The target was a bacterial NIF system FeS cluster assembly NifU N-terminal domain-containing protein.

Target sequence: MDLYAENILDHYRHPRHKKPATRHPPFDSVHSRQPETIVHTEANLSCGDEISISLNIKDDRITEIFWDGTGCAISQAAMSMLSEELHGKTMTEIEALTPQNIYDSLGVPIGPRRAKCALLGLLTLKNTLRTHKGVDHVSWARLIALHNH

Starting minibinder sequence: SRELERAARRDLRAEVAQFIEEAREEGLEVSPSDINALLSIVDEYVRIFRERSRGIESAEEARNLFDYVRFKGMNAIDKLADKITENLRRRLQ

This is the structural model for those sequences.
């Protein structure tokens, strides 16, 4: 069996940090000096895949992530793998992520037809942070064109 | 697991149909020979599921095999679909 395919399917069947959106903790405004909680959702309209992300941020670092969504094994596994890398990352480190970083984590060839499936989680993440910063969201076209430096 | 075999065929054929519609929306017409090549991939992966599922009695094992075969079949379809699209776009240039 293909080890990369099995890893993708493991993340699809046992997604990390995935919770139904109704069970994302409200970062309690009554009992704590809240880190900022930011929620954002993106969809791949071509196939109806959707990912929502909730982030807690403190001192410019991600302290907690939960996500939910529907979609194919590639989109779900890519988000699950990405979610494992986010704790403690700065917003600058997240903005530096490129499509190639996602493709490398998946380990299988991702062609143009599957690019949006693979990148839905990254799009959602970047736009969650951009909502937090009060800046314009990145488009699909701009995201897909990003390259490693 | 006759039901999972039918589901695998249905899901993989739906991927081919989705590609054809996506191509048409770009103004690209997928040829009958290319459609047949895509459908041959469906038949191949459904056959692989049927052969490898013989003797599986665990629902979990059958579902795991189904997921694997569907995933590999979709990847094979994607690879050929990308090549078809590249060729069709080049002809329009």
């Amino acid at each position: 069996m293909d080890l990369y395919a099995e890893n993708i399917l493991d993340h699809y069947r046992h997604p990390r940090h995935k919770k139904p959106a109704t069970r994302h903790p409200p970062f309690d405004s009554v009992h704590s000096r809240q880190p900022e909680t930011i929620v954002h959702t993106e969809a791949n309209l071509s196939c109806g895949d959707e990912i929502s992300i909730s982030l807690n941020i403190k001192d410019d670092r991600i302290t907690e992530i939960f996500w939910d969504g529907t979609g194919c094994a590639i989109s779900q596994a890519a988000m699950s793998m990405l979610s494992e890398e986010l704790h403690g990352k700065t917003m600058t480190e997240i903005e530096a992520l490129t499509p190639q970083n996602i493709y490398d984590s998946l380990g299988v060839p991702i062609g143009p037809r599957r690019a949006k499936c693979a990148l839905l989680g990254l799009l959602t993440l970047k736009n969650t942070l951009r909502t937090h910063k009060g800046v314009d969201h990145v488009s699909w076209a701009r995201l897909i064109a990003l390259h490693n430096h | 697991s006759r039901e999972l075999e039918r589901a695998a065929r249905r899901d993989l054929r739906a991927e081919v149909a989705q590609f054809i519609e996506e191509a048409r929306e770009e103004g690209l017409e997928v040829s009958p020979s290319d459609i047949n090549a895509l459908l041959s991939i469906v038949d191949e992966y459904v056959r692989i599921f049927r052969e490898r599922s013989r003797g599986i009695e665990s629902a979990e094992e059958a579902r795991n095999l189904f997921d694997y075969v569907r995933f590999k079949g979709m990847n094979a379809i994607d690879k050929l679909a990308d090549k078809i699209t590249e060729n069709l776009r080049r002809r329009l240039q």

Every structure and every verdict on binding here came from prediction, not measurement.

## Step 1: N64L

N64, on the binder's third helix, lay against the target's R13 and hydrogen-bonded with it. The predicted affinity with N64L fell far below that of the starting design, which remained the incumbent, the best design so far.

The variant could not be placed reliably on the target. Leucine's side chain cannot form hydrogen bonds, so it may have given up a polar contact without adding enough packing in return.

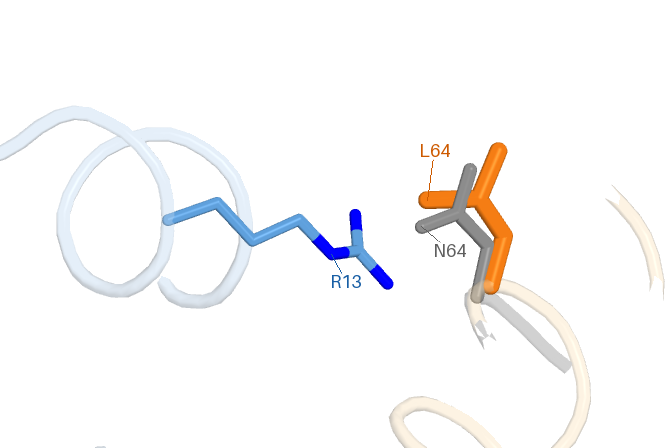
N64L beside target R13, with the old side chain in gray, the new one in orange and the target residue in blue. Only one of the repeated predictions is pictured each time, with dashes for its possible hydrogen bonds; some don't hold up in repeat predictions, and the text doesn't count them.

## Step 2: D78Q

Farther along helix 3, binder D78 formed salt bridges with target R113 and R114 and rested against the latter. The takeaway for D78Q was that modelled binding deteriorated sharply.

No dependable complex emerged. Glutamine is polar but neutral, which suggested that these adjacent arginines needed a negative charge opposite them.

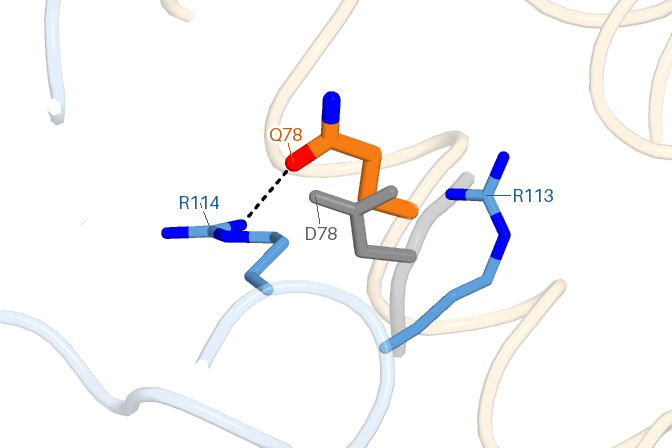
D78Q with target R113 and R114.

## Step 3: F71L and D82Y

On helix 3, binder F71 sat against target A5, I8, A73 and I74, while binder D82 touched target G111 and P112 and hydrogen-bonded to the backbone of R113. Together, F71L and D82Y left the design a weaker binder in the prediction, and neither was kept.

L71 met target A5, I8, L9 and I74, and Y82 retained only P112. Binder D67 and M74 gained packing against target R13 and R114, respectively. The lost backbone hydrogen bond was a plausible cost, but this step could not separate the two substitutions.

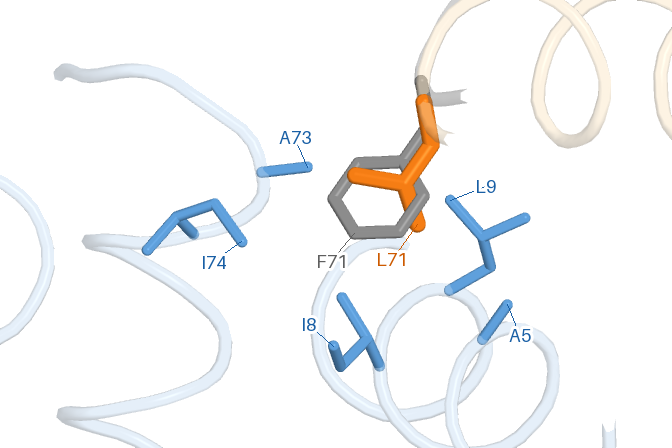
F71L among target A5, I8, L9, A73 and I74.

## Step 4: N64D

Consider N64D, which placed a negative charge where the binder's asparagine had hydrogen-bonded with target R13. It made little difference to predicted binding, so the incumbent stayed.

D64 kept the backbone hydrogen bond with R13 and formed a salt bridge to it, but the packing was gone. Exposed salt bridges compete with water, and this one may only have offset what was lost.

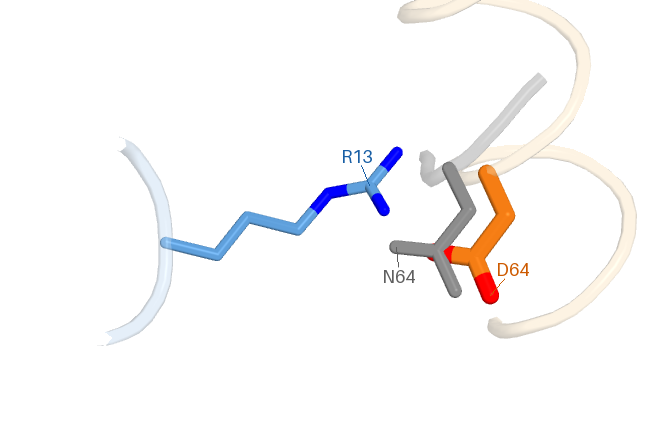
N64D next to target R13.

## Step 5: D67G

Binder D67, about one turn along from N64, formed a salt bridge with target R13. Computed binding after D67G was much weaker.

The resulting arrangement was too uncertain to interpret. Glycine removes the charge and also tends to destabilize helices, and either effect could have contributed.

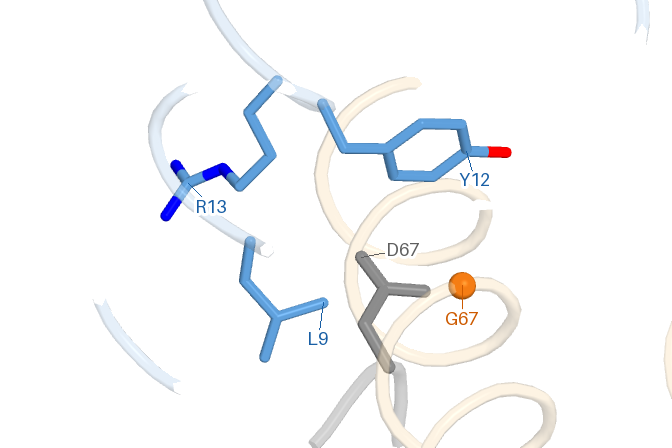
D67G with target L9, Y12 and R13.

## Step 6: N64Q and F71W

This step examined N64Q, which lengthened the binder's amide beside target R13, and F71W, which enlarged the ring facing target A5, I8, A73 and I74. Predicted binding was greatly diminished by the pair.

There was no trustworthy bound structure to inspect. Tryptophan may have crowded the hydrophobic patch, or glutamine may have misplaced its hydrogen bonds.

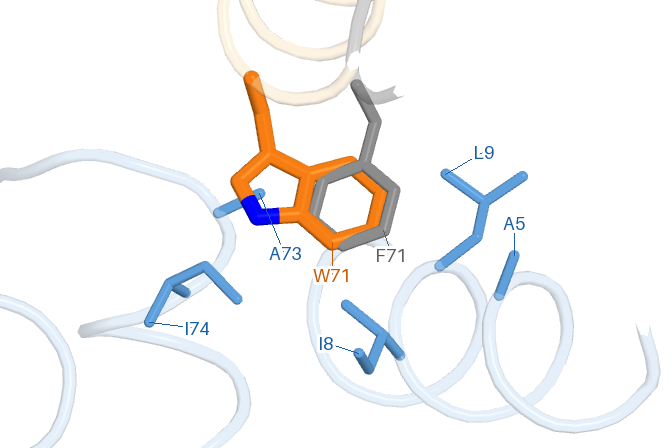
F71W among target A5, I8, L9, A73 and I74.

## Step 7: M74W

M74, on binder helix 3, only grazed target R114. The affinity expected with M74W trailed the incumbent's by a wide margin.

The new contacts could not be established. Since methionine had little contact to lose, trouble accommodating a bulky, rigid ring seemed the likelier explanation.

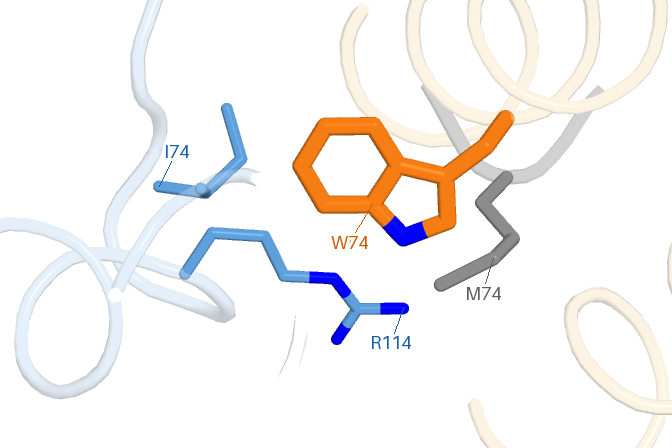
M74W near target I74 and R114.

## Step 8: K72G

K72, also on binder helix 3, formed a salt bridge with target D2. For K72G, the upshot was a steep decline in predicted binding.

The model settled on no clear binding mode. As at position 67, the loss of a charge pair could not be distinguished from a loosening of the helix by glycine.

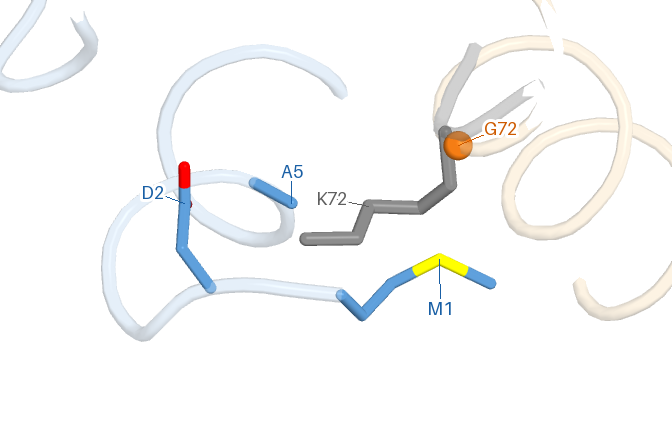
K72G with target M1, D2 and A5.

## Step 9: Y68F and M74R

On helix 3, binder Y68 leaned on target E6 and L9, and binder M74 brushed target R114. Y68F with M74R made for a weaker predicted binder.

The docking was again uncertain. Removing the tyrosine hydroxyl might have mattered, as might placing a positive charge near R114, but neither substitution was tested alone.

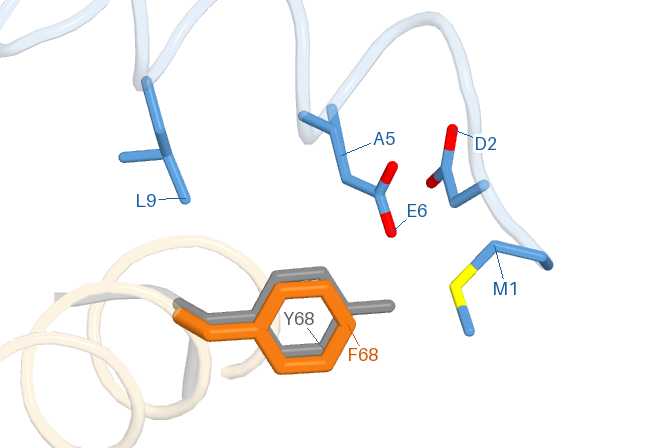
Y68F with target M1, D2, A5, E6 and L9.

## Step 10: E22Y

On binder helix 1, E22Y replaced a glutamate that formed a salt bridge with target R113. It hurt modelled binding, and the starting design remained the incumbent.

No reliable contacts could be read. Tyrosine can stack against arginine, but here it apparently did not make up for the missing charge.

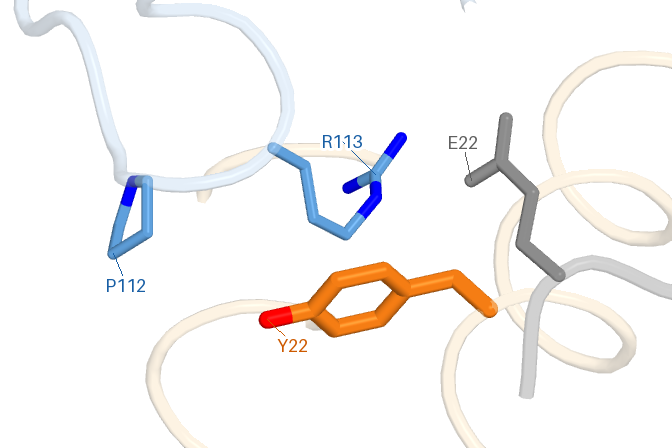
E22Y beside target P112 and R113.

## Step 11: N64R and Y68A

Binder N64 hydrogen-bonded with target R13, and binder Y68 covered target E6 and L9. After N64R and Y68A, binding was predicted to be far weaker.

Without a credible complex, the cause remained open. Arginine could have repelled R13, while alanine would have removed most of the packing surface at position 68.

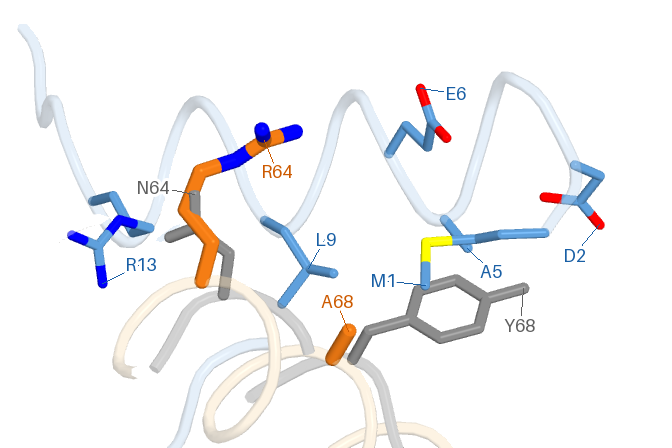
Y68A and N64R with target M1, D2, A5, E6, L9 and R13.

## Step 12: N64Y and N75L

Here two helix 3 substitutions were examined: N64Y, at the binder's hydrogen bonds with target R13, and N75L, where the asparagine made only faint contact with target I74. Computed binding was greatly enhanced, and the design carrying both became the incumbent.

Y64 packed against target L9 and R13, while L75 lightly touched target I74 and V108. Binder M74 gained packing on target I74 and R114, although binder Y68 lost its packing on target E6, as did binder D82 on target P112.

Broader nonpolar contact probably helped. Unlike the leucine tried at position 64, tyrosine offers a flat aromatic face suited to lying against arginine. Still, neither substitution could be credited individually.

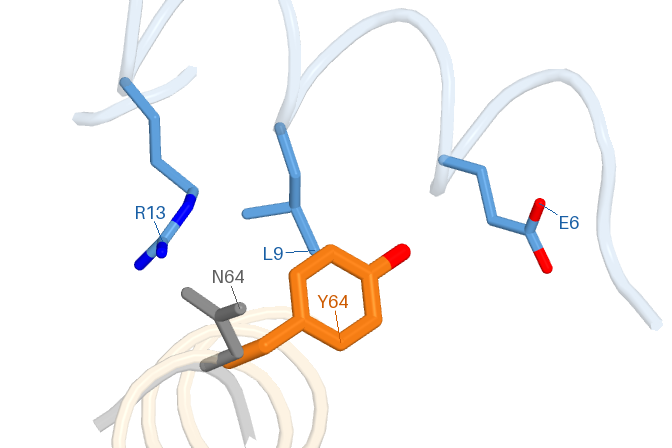
N64Y with target E6, L9 and R13.

## Step 13: F71L

In the new incumbent, binder F71 still rested on target A5, I8, A73 and I74. The predicted affinity conferred by F71L, now made alone, far exceeded the incumbent's, and it was carried forward with N64Y and N75L.

L71 exchanged target A73 for L9 and kept A5, I8 and I74. Binder D78 gained packing on target R113, and binder D82 gained a hydrogen bond to that residue's backbone, while binder M74 lost its packing on target I74.

The smaller side chain may have let the helix seat better. The same substitution had been part of a losing pair in step 3, so either D82Y had masked its benefit or that benefit depended on the step 12 substitutions.

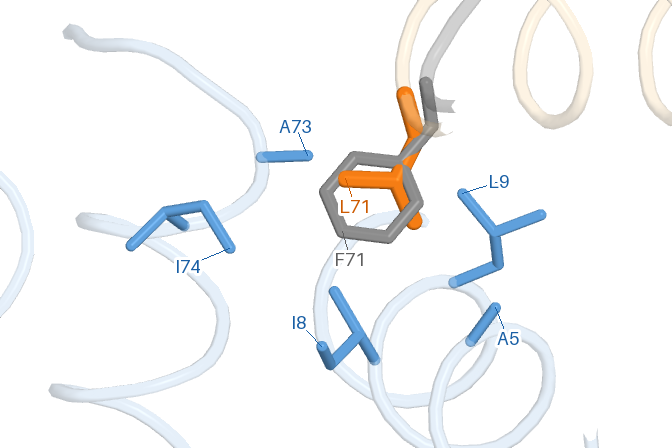
F71L with target A5, I8, L9, A73 and I74.

## Step 14: E15D and K72L

Binder E15, on helix 1, formed salt bridges with target R113 and R114, and binder K72 paired with target D2. The takeaway for E15D with K72L was that predicted binding held roughly steady, and neither was adopted.

D15 scarcely reached target R113, L72 just brushed target A5, and binder L75 gained packing on target I74. The salt bridges thus seemed dispensable in this design, or were offset by the new packing. This hinted that K72G had suffered from more than lost charge, although it was made in a different incumbent.

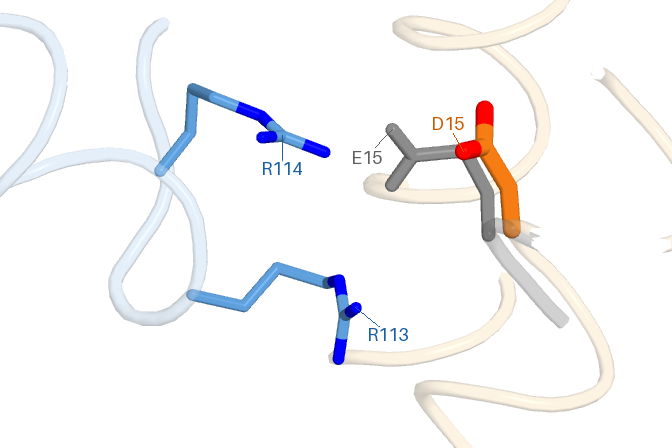
E15D with target R113 and R114.

## Step 15: R70V

R70, on binder helix 3, made only glancing contact with target Y12. R70V left the design about as good a binder in the model, and the incumbent was retained.

V70 had no consistent contact with the target, which suggested that this position contributed little to the interface.

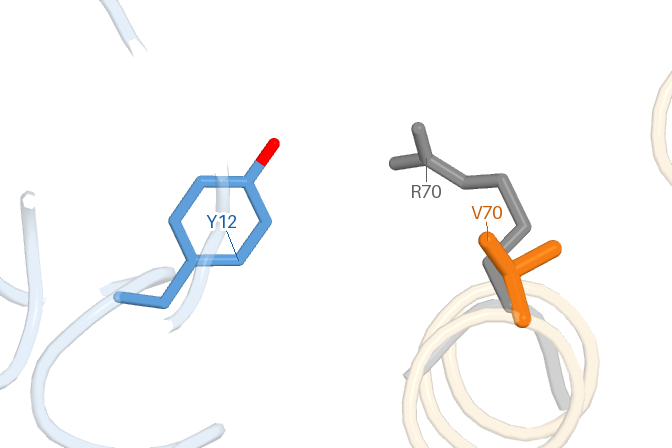
R70V near target Y12.

## Step 16: F19W

Consider F19W, which enlarged a ring on binder helix 1 that by now only skimmed target R113. It did not appreciably change predicted binding and was not kept.

W19 packed against R113. Binder Y64 also reached target M1, and binder Y68 gained packing on target A5 and a hydrogen bond to the backbone of target D2. These added contacts did not explain the unchanged outcome.

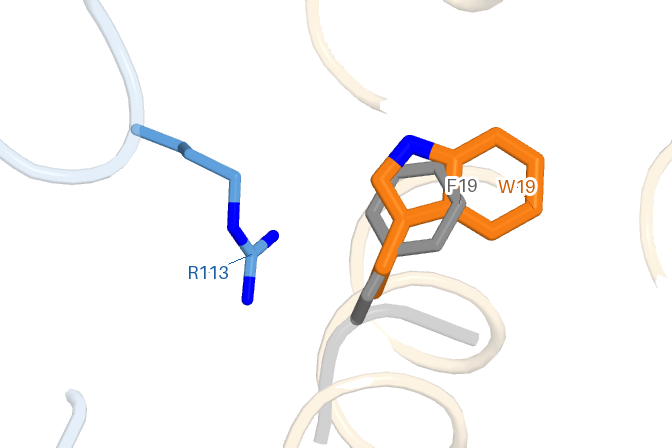
F19W beside target R113.

## What the predictions favored

The best design came from step 13 and carried N64Y, F71L and N75L. It had a confidently modelled interface and was predicted to bind far better than the starting design.

Final sequence: SRELERAARRDLRAEVAQFIEEAREEGLEVSPSDINALLSIVDEYVRIFRERSRGIESAEEARYLFDYVRLKGMLAIDKLADKITENLRRRLQ

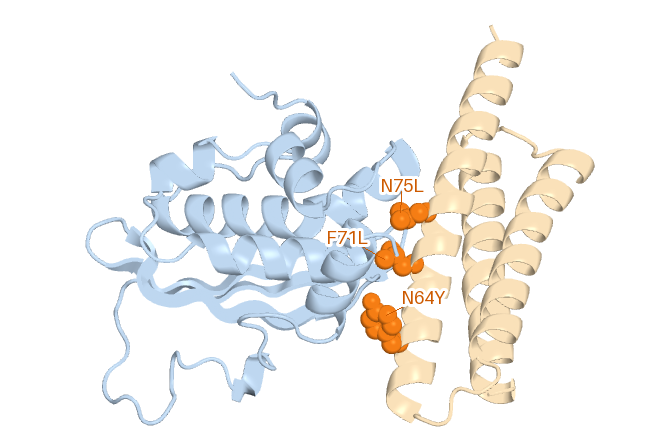
The whole final complex, with the target in pale blue, the binder in pale orange and the side chains that differ from the start as orange spheres.

The predictions favored a nonpolar face on binder helix 3. It had leucine at 71 against target A5, I8, L9 and I74, tyrosine at 64 across target L9 and R13, and tyrosine at 68 on L9. Methionine at 74 lay on target R114, and leucine at 75 on target V108.

Around that face, they favored acidic side chains opposite the target's arginines. Binder D67, joined in the final model by E60, paired with target R13. Binder E22 paired with target R113, D78 bridged R113 and R114, and D82 hydrogen-bonded to the R113 backbone. Binder positions 15, 19, 70 and 72 had some latitude in the improved design.

The predictions argued against removing the charge at binder position 22 or 78, and against glycine at 67 or 72, leucine at 64 and tryptophan at 74. N64Q, N64R, Y68A, Y68F, F71W, M74R and D82Y appeared only in losing pairs, so the case for avoiding each of them was less certain.